# Nanobody mutations against a DUF5348 domain-containing protein from Nocardiopsis

Target sequence: MTGTLITKKSDIPASGRLGVWQGGEFSWYPHDAHEGYYYCQILGDGGDVVWRTTFDGRFLRELIMWKVERGLFRRRCEPLHTTQQVTRDR

Starting nanobody, numbered sequentially along the chain: QVQLVESGGGLVQPGGSLRLSCAASGFTFSDYIMNWYRQVPGQGLEWVTSIFSPRVTSYADSVKGRFTVSRDNPKSTVSLQMNSLKPEDTGVYYCMALDKETLLKQHWGQGTQVTVSS

A model of the two together, with the target as the first chain:
């Protein structure tokens, strides 16, 4: 089973990606220079970045829960790096 | 239609205090992150503070410990208590509402002037 079901703030991993109900994907990962902050982006259905920002971790968790509770984000959170090995054989 | 109206600006001596207020109308207030920005003379627009919910706030390092943001969702207002004011806090303070649902839709007020000077 890949990914984590998000039902509460403590389920939210330090990095991940969530489907957006109208299509596309929200993803986040730790900022490399600003402790406690996260790079965040939305990818559209075509795979283009349509939005990008940074949030501190408290804002990020509150935003994720707010959207999950309203059905705006899907609950299954997938790891970021699973799609980067498309050409890799066993 | 959507309105954000800031008030409470003025002239104050260094070390003094001011309380800014922003009254919002035309949207569901609790669905928005509320923000304060300032335009400091000779500089670009600077983020000051944000408030996601009554208990979830964030501050620029330059104002931590001196400024306190709060919101009253039933009254559709956000406030900024500014203490220990310094001349470098001088600028036009803008209220901005950022839509939680899209993270793209923004509404801006017209600003209120804060001047910290002897």
């Amino acid at each position: 089973m890949t990914g984590t079901l998000i039902t509460k703030k403590s389920d939210i991993p330090a990095s991940g990606r969530l489907g957006v109900w109208q299509g596309g994907e929200f993803s986040w990962y730790p900022h490399d220079a600003h402790e406690g902050y996260y790079y965040c982006q939305i990818l559209g259905d075509g795979g283009d970045v349509v939005w990008r920002t940074t949030f501190d971790g408290r804002f990020l968790r509150e935003l994720i829960m707010w959207k999950v509770e309203r059905g705006l984000f899907r609950r299954r959170c997938e790891p970021l790096h699973t799609t980067q090995q498309v050409t890799r054989d066993r | 239609q959507v309105q954000l109206v800031e008030s409470g600006g003025g002239l104050v001596q260094p070390g003094g205090s001011l309380r800014l207020s922003c009254a919002a109308s035309g949207f569901t207030f609790s669905d928005y992150i509320m923000n304060w920005y300032r335009q400091v003379p000779g500089q670009g627009l600077e983020w000051v503070t944000s408030i996601f919910s009554p208990r979830v706030t964030s501050y620029a390092d330059s104002v931590k410990g001196r400024f306190t943001v709060s919101r009253d969702n039933p009254k559709s207002t956000v406030s900024l208590q500014m203490n220990s004011l310094k001349p470098e806090d001088t600028g036009v303070y803008y209220c901005m509402a950022l839509d939680k649902e899209t993270l793209l839709k923004q509404h801006w007020g017209q600003g209120t002037q804060v001047t910290v000077s002897s």

All structures and outcomes here were computed by prediction, not measured, and real binding may differ.

## Trial 1: S58→A and K100→A

With S58→A in CDR2 and K100→A in CDR3, the modelled interaction became much stronger, and this variant became the baseline. Binder position 58 exchanged a hydrogen bond to target D56 and contact with F59 for contact with E62. Binder A100 still touched target W66 and kept the backbone hydrogen bond to K67, so neither contact required lysine.

The pose shifted, bringing binder framework residue W47 against target Y37, D56 and R58, while binder I33, R55 and V56 lost contacts. Neither mutation could be credited alone.

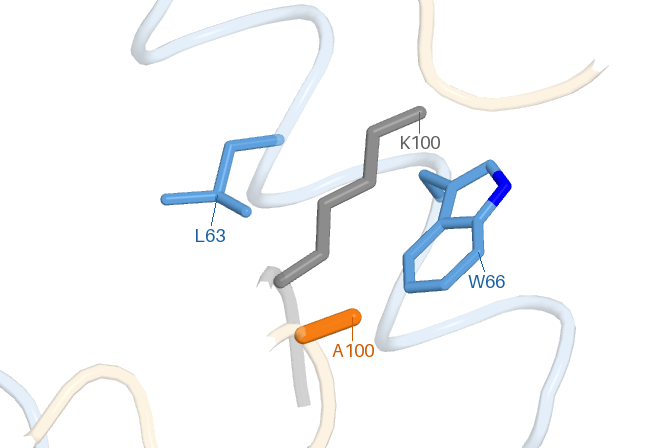
K100→A near target L63 and W66, with the old side chain gray, the new one orange and target residues blue. Here and below, any dashes link polar atoms that lie close in one sampled model; only those that persist from model to model count as bonds in the text.

## Trial 2: L98→V and L104→F

The CDR3 pair L98→V and L104→F underperformed the baseline by a wide margin in silico. Binder L98 had rested against target F55 and F59, but the shorter valine made no consistent contact. Binder F104 kept target W51 and lost V50. Losing reach to the two phenylalanines was a plausible cause, though not an isolated one.

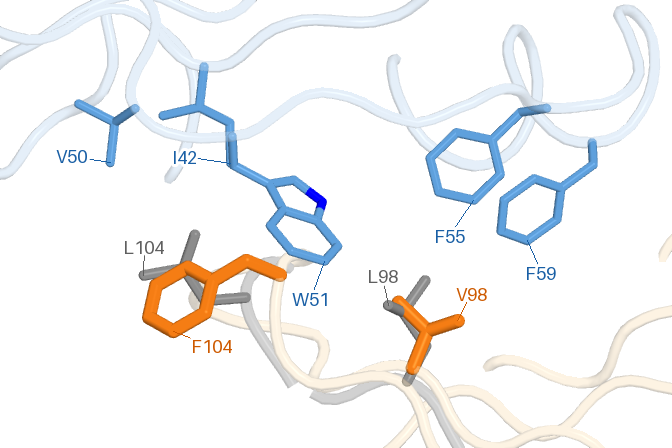
L98→V and L104→F with target V50, W51, F55 and F59.

## Trial 3: F52→W and V56→Y

Combining F52→W and V56→Y in CDR2 greatly weakened the modelled interaction, and the nanobody could no longer be placed reliably. Binder F52 had contacted F59, E62, L63 and W66 on the target's helical surface, with binder V56 alongside at E62 and W66. Either larger side chain might have crowded this patch.

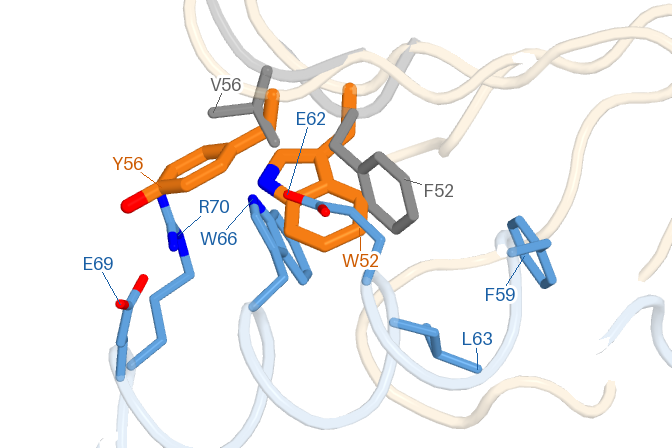
F52→W and V56→Y, laid onto the earlier pose, near target F59, E62, L63 and W66.

## Trial 4: F52→K and T102→Y

The variant carrying F52→K and T102→Y heavily underperformed in silico, with no dependable binding geometry. Binder T102, in CDR3, had only grazed target I42 and K67, whereas F52 had been closely engaged. A charged lysine probably suited the largely hydrophobic patch poorly, although the tyrosine may have contributed.

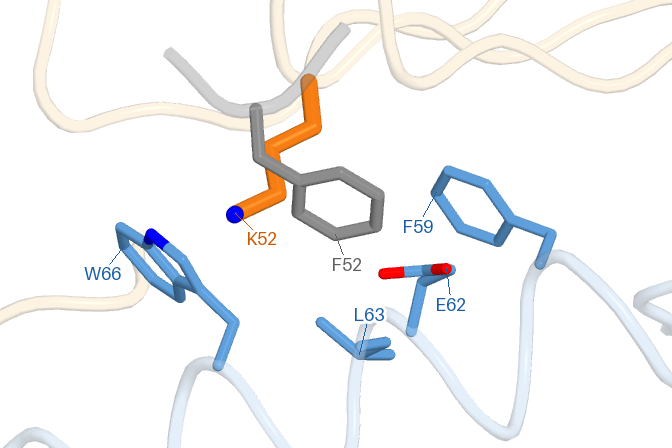
F52→K with target F59, E62, L63 and W66.

## Trial 5: F52→Y and T102→I

F52→Y with T102→I also left the modelled interaction far weaker and the pose uncertain. Tyrosine adds only a hydroxyl to phenylalanine, but burying that group without a hydrogen-bond partner is costly. This may have applied near target F59 and L63, or the branched isoleucine may have disturbed CDR3.

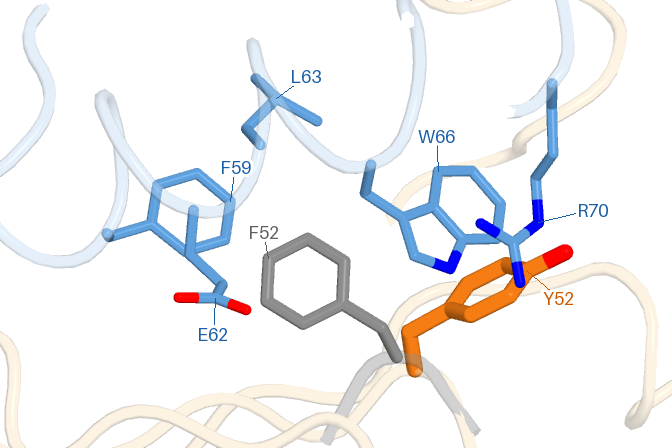
F52→Y, laid onto the earlier pose, near target F59, E62, L63 and W66.

## Trial 6: L104→M

L104→M outperformed the baseline in silico and was carried forward. Leucine had touched V50 and W51 on the target, while methionine touched only W51, a strand residue. The contacts did not explain the gain, but they suggested that reaching V50 was unnecessary.

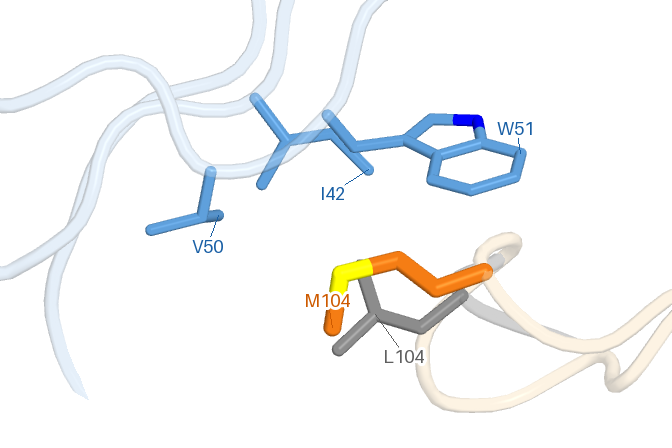
L104→M with target I42, V50 and W51.

## Trial 7: V56→Y

On its own, V56→Y left the modelled interaction essentially unchanged, and the baseline kept valine. The tyrosine retained contact with target E62 and W66 and added hydrogen bonds to E62's side chain and backbone. Such bonds may merely replace those made with water. This tolerance pointed to F52→W as the likelier problem in trial 3.

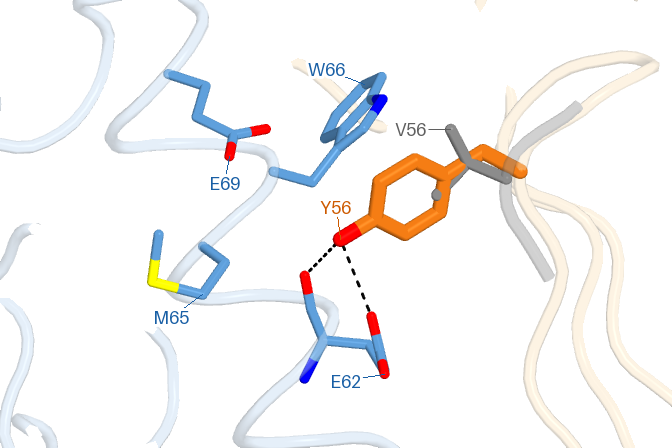
V56→Y with target E62, M65, W66 and E69.

## Trial 8: F52→I

The single mutation F52→I sharply underperformed in silico and left no trustworthy pose. Isoleucine is hydrophobic too, so that property alone was insufficient. The flat phenyl ring probably fitted among target F59, E62, L63 and W66 in a way that a shorter, branched side chain could not.

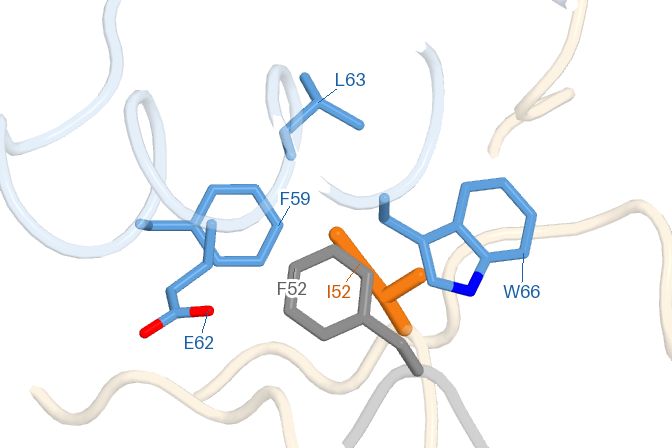
F52→I with target F59, E62, L63 and W66.

## Trial 9: S50→N and T102→Q

After S50→N in CDR2 and T102→Q in CDR3, the modelled interaction was much weaker. Binder N50 still met target F59, and Q102 only brushed K67, but the pose moved. Binder W47 lost its contacts with target Y37, D56 and R58, and new ones from binder A58, Y59 and E101 apparently did not compensate.

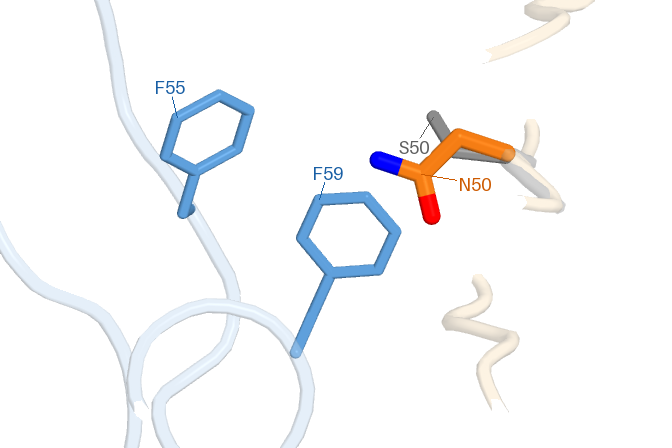
S50→N near target F55 and F59, with the old binder laid onto the new pose.

## Trial 10: S50→P and F52→S

Together, S50→P and F52→S underperformed severely in silico, yielding no reliable complex. Both original residues had touched target F59. Serine removed the ring that also reached target E62, L63 and W66, and proline may have distorted the binder's backbone.

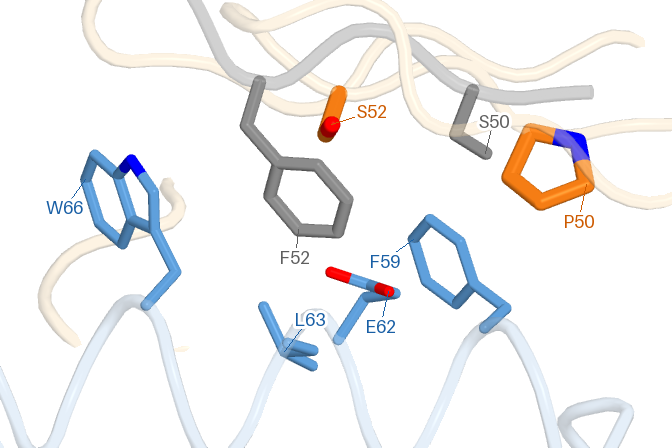
S50→P and F52→S with target F59, E62, L63 and W66.

## Trial 11: E101→W

E101→W in CDR3 performed about level with the baseline in silico and was not kept. The backbone hydrogen bond to target K67 survived, and tryptophan added contact with L72. Because the persistent bond came from the binder's main chain, side-chain identity seemed to matter little here.

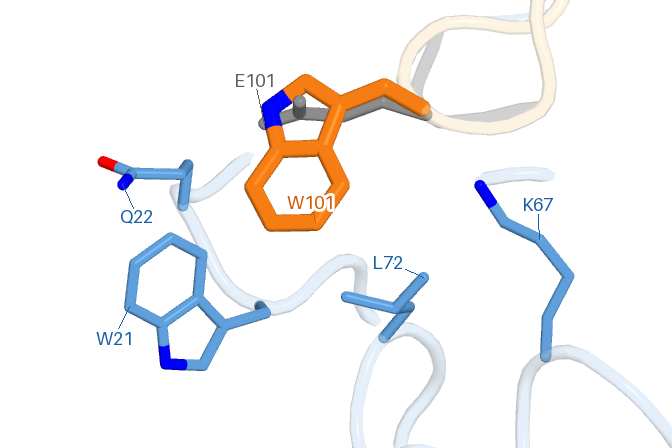
E101→W with target W21, Q22, K67 and L72.

## Trial 12: A58→G and L103→Y

The modelled interaction weakened greatly with A58→G and L103→Y, and the pose became doubtful. Glycine removed the methyl group from a residue that had touched target E62. In CDR3, L103 had sat among target F26, L63 and K67, where tyrosine may have been too bulky or polar.

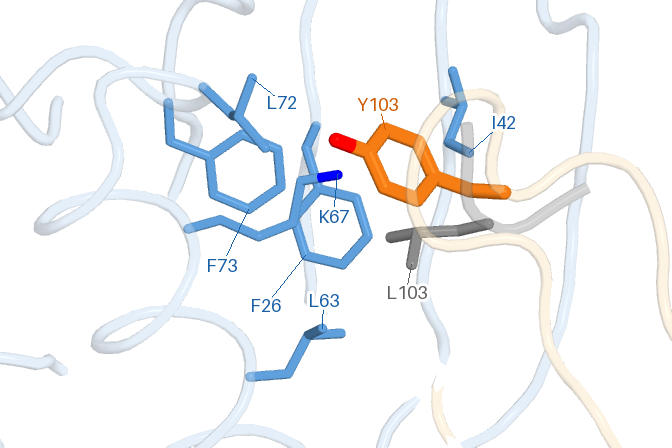
L103→Y, laid onto the earlier pose, near target F26, I42, L63 and K67.

## Trial 13: S50→M

S50→M alone markedly underperformed in silico, and no convincing pose emerged. Methionine often pairs well with aromatic rings, yet the small serine already reached target F59. Limited room was a reasonable inference, consistent with the asparagine and proline variants.

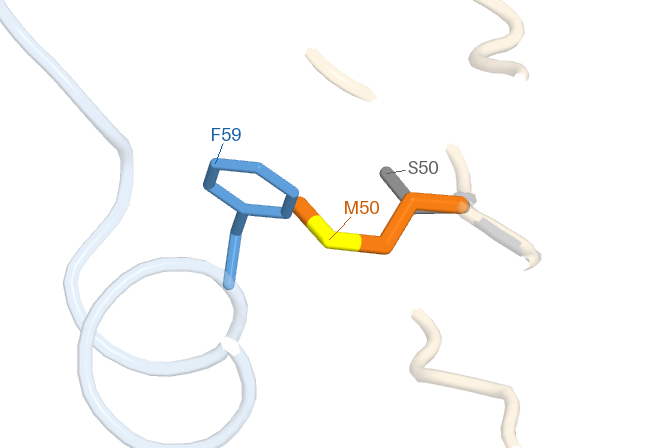
S50→M, laid onto the earlier pose, beside target F59.

## Trial 14: I33→L

I33→L in CDR1 made the modelled interaction far weaker, with no secure placement on the target. Binder I33 had only lightly contacted target F59, L63 and W66, so the contacts did not account for so large an effect. Its branching may have helped support neighbouring binder residues.

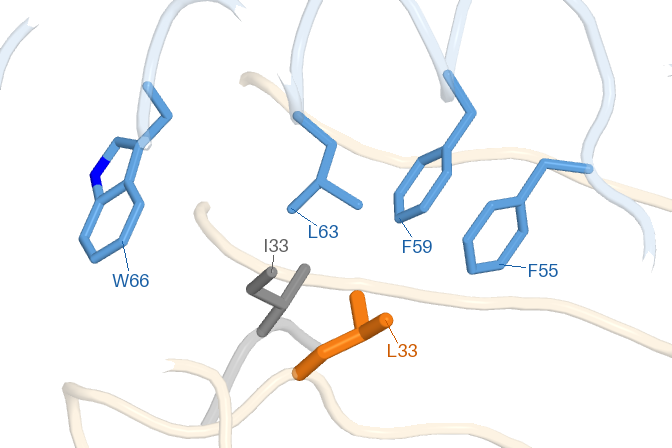
I33→L with target F55, F59, L63 and W66.

## Trial 15: P54→D and M104→G

The pair P54→D and M104→G outperformed in silico and became the new baseline. Binder P54, in CDR2, had made no lasting contact. Aspartate rested against target W66, hydrogen-bonded to it and formed a salt bridge with the positively charged R70. Binder G104 replaced methionine's contact with target W51 by a backbone hydrogen bond.

Binder framework Y37 also gained a hydrogen bond to target D56. Binder W47 exchanged target Y37 and D56 for E62, and binder F52 lost target F59. Either mutation, or both, could have produced the gain.

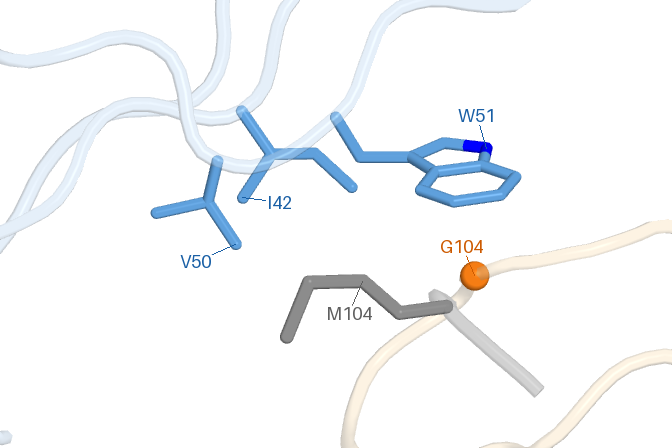
M104→G with target I42, V50 and W51.

## Trial 16: D54→E and G104→D

D54→E with G104→D weakened the modelled interaction considerably. Glutamate kept the charge but held neither target W66 nor R70, suggesting that side-chain length mattered. Binder D104 touched target W51 without the backbone hydrogen bond, and binder Y37 lost target D56. The contacts gained in trial 15 were thus undone.

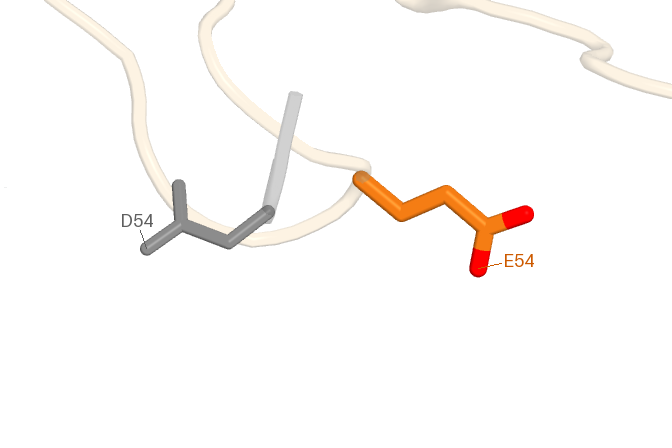
D54→E, with the old binder laid onto the new pose and no target residue close enough to be drawn.

## Trial 17: I33→L and L98→M

I33→L paired with L98→M underperformed in silico, though this time a pose was retained. Binder L33 still touched target F59, and M98 kept F55 and F59. Binder E101 gained contacts, including a salt bridge to target R70, while binder Y37, F52 and K105 lost contact with target D56, E62 and W51, respectively. Altered side-chain shapes may have unsettled the wider fit.

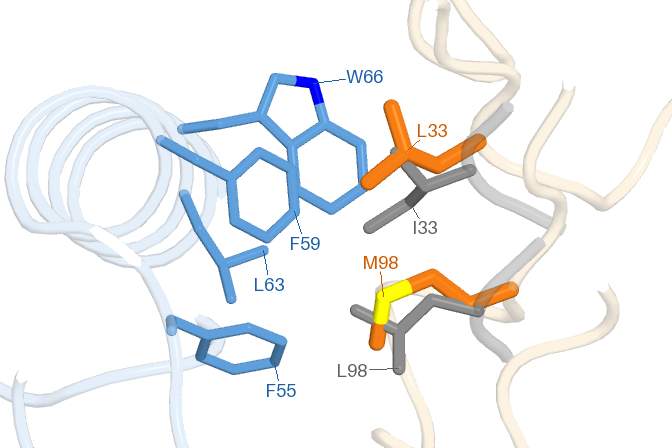
I33→L and L98→M with target F55, F59, L63 and W66.

## Trial 18: D54→P and A100→M

With D54→P and A100→M, the modelled interaction became much weaker and the pose unreliable. Proline could not reproduce aspartate's bonds to target W66 and R70. Earlier baselines had held a pose with proline, however, so methionine's added bulk beside target W66 and K67 may also have mattered.

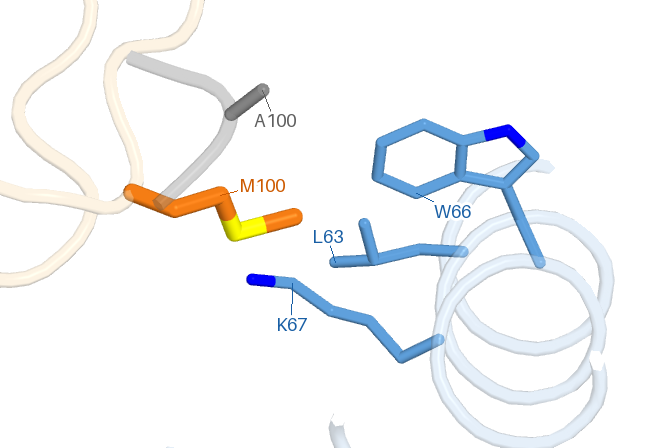
A100→M, laid onto the earlier pose, near target L63, W66 and K67.

## What the predictions favor

The best design came from trial 15 and carried P54→D, S58→A, K100→A and L104→G. It far outperformed the starting nanobody in silico, with a confidently predicted interface.

Final sequence: QVQLVESGGGLVQPGGSLRLSCAASGFTFSDYIMNWYRQVPGQGLEWVTSIFSDRVTAYADSVKGRFTVSRDNPKSTVSLQMNSLKPEDTGVYYCMALDAETLGKQHWGQGTQVTVSS

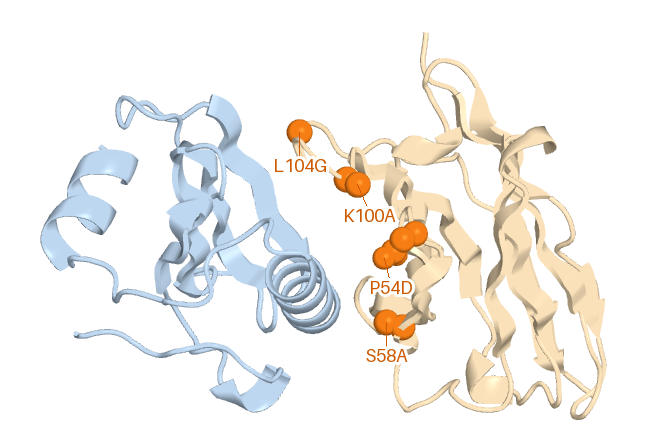
The final complex, with the target pale blue, the binder pale orange and side chains that differ from the start as orange spheres.

The predictions favored closely fitted hydrophobic side chains on this target: binder F52 against target L63 and W66, binder I33 against target F59, binder L98 against target F55 and F59, and binder L103 among target F26, I42 and L63. Small residues were favored at binder positions 50, 58, 100 and 104, although several changed only in pairs.

Polar contacts completed the modelled interface. Binder D54 paired with target W66 and R70, and the backbones of binder A100, E101 and G104 bonded to target K67 or W51. Binder Q106 bonded to target T53 and T54, and the framework contributed through binder Y37, L45 and W47.

Binder positions 56 and 101 tolerated larger aromatics without predicted benefit. The predictions argued against replacing binder F52, enlarging S50 or swapping I33 for leucine and, on evidence from paired mutations, against shortening L98, enlarging L103 or lengthening D54.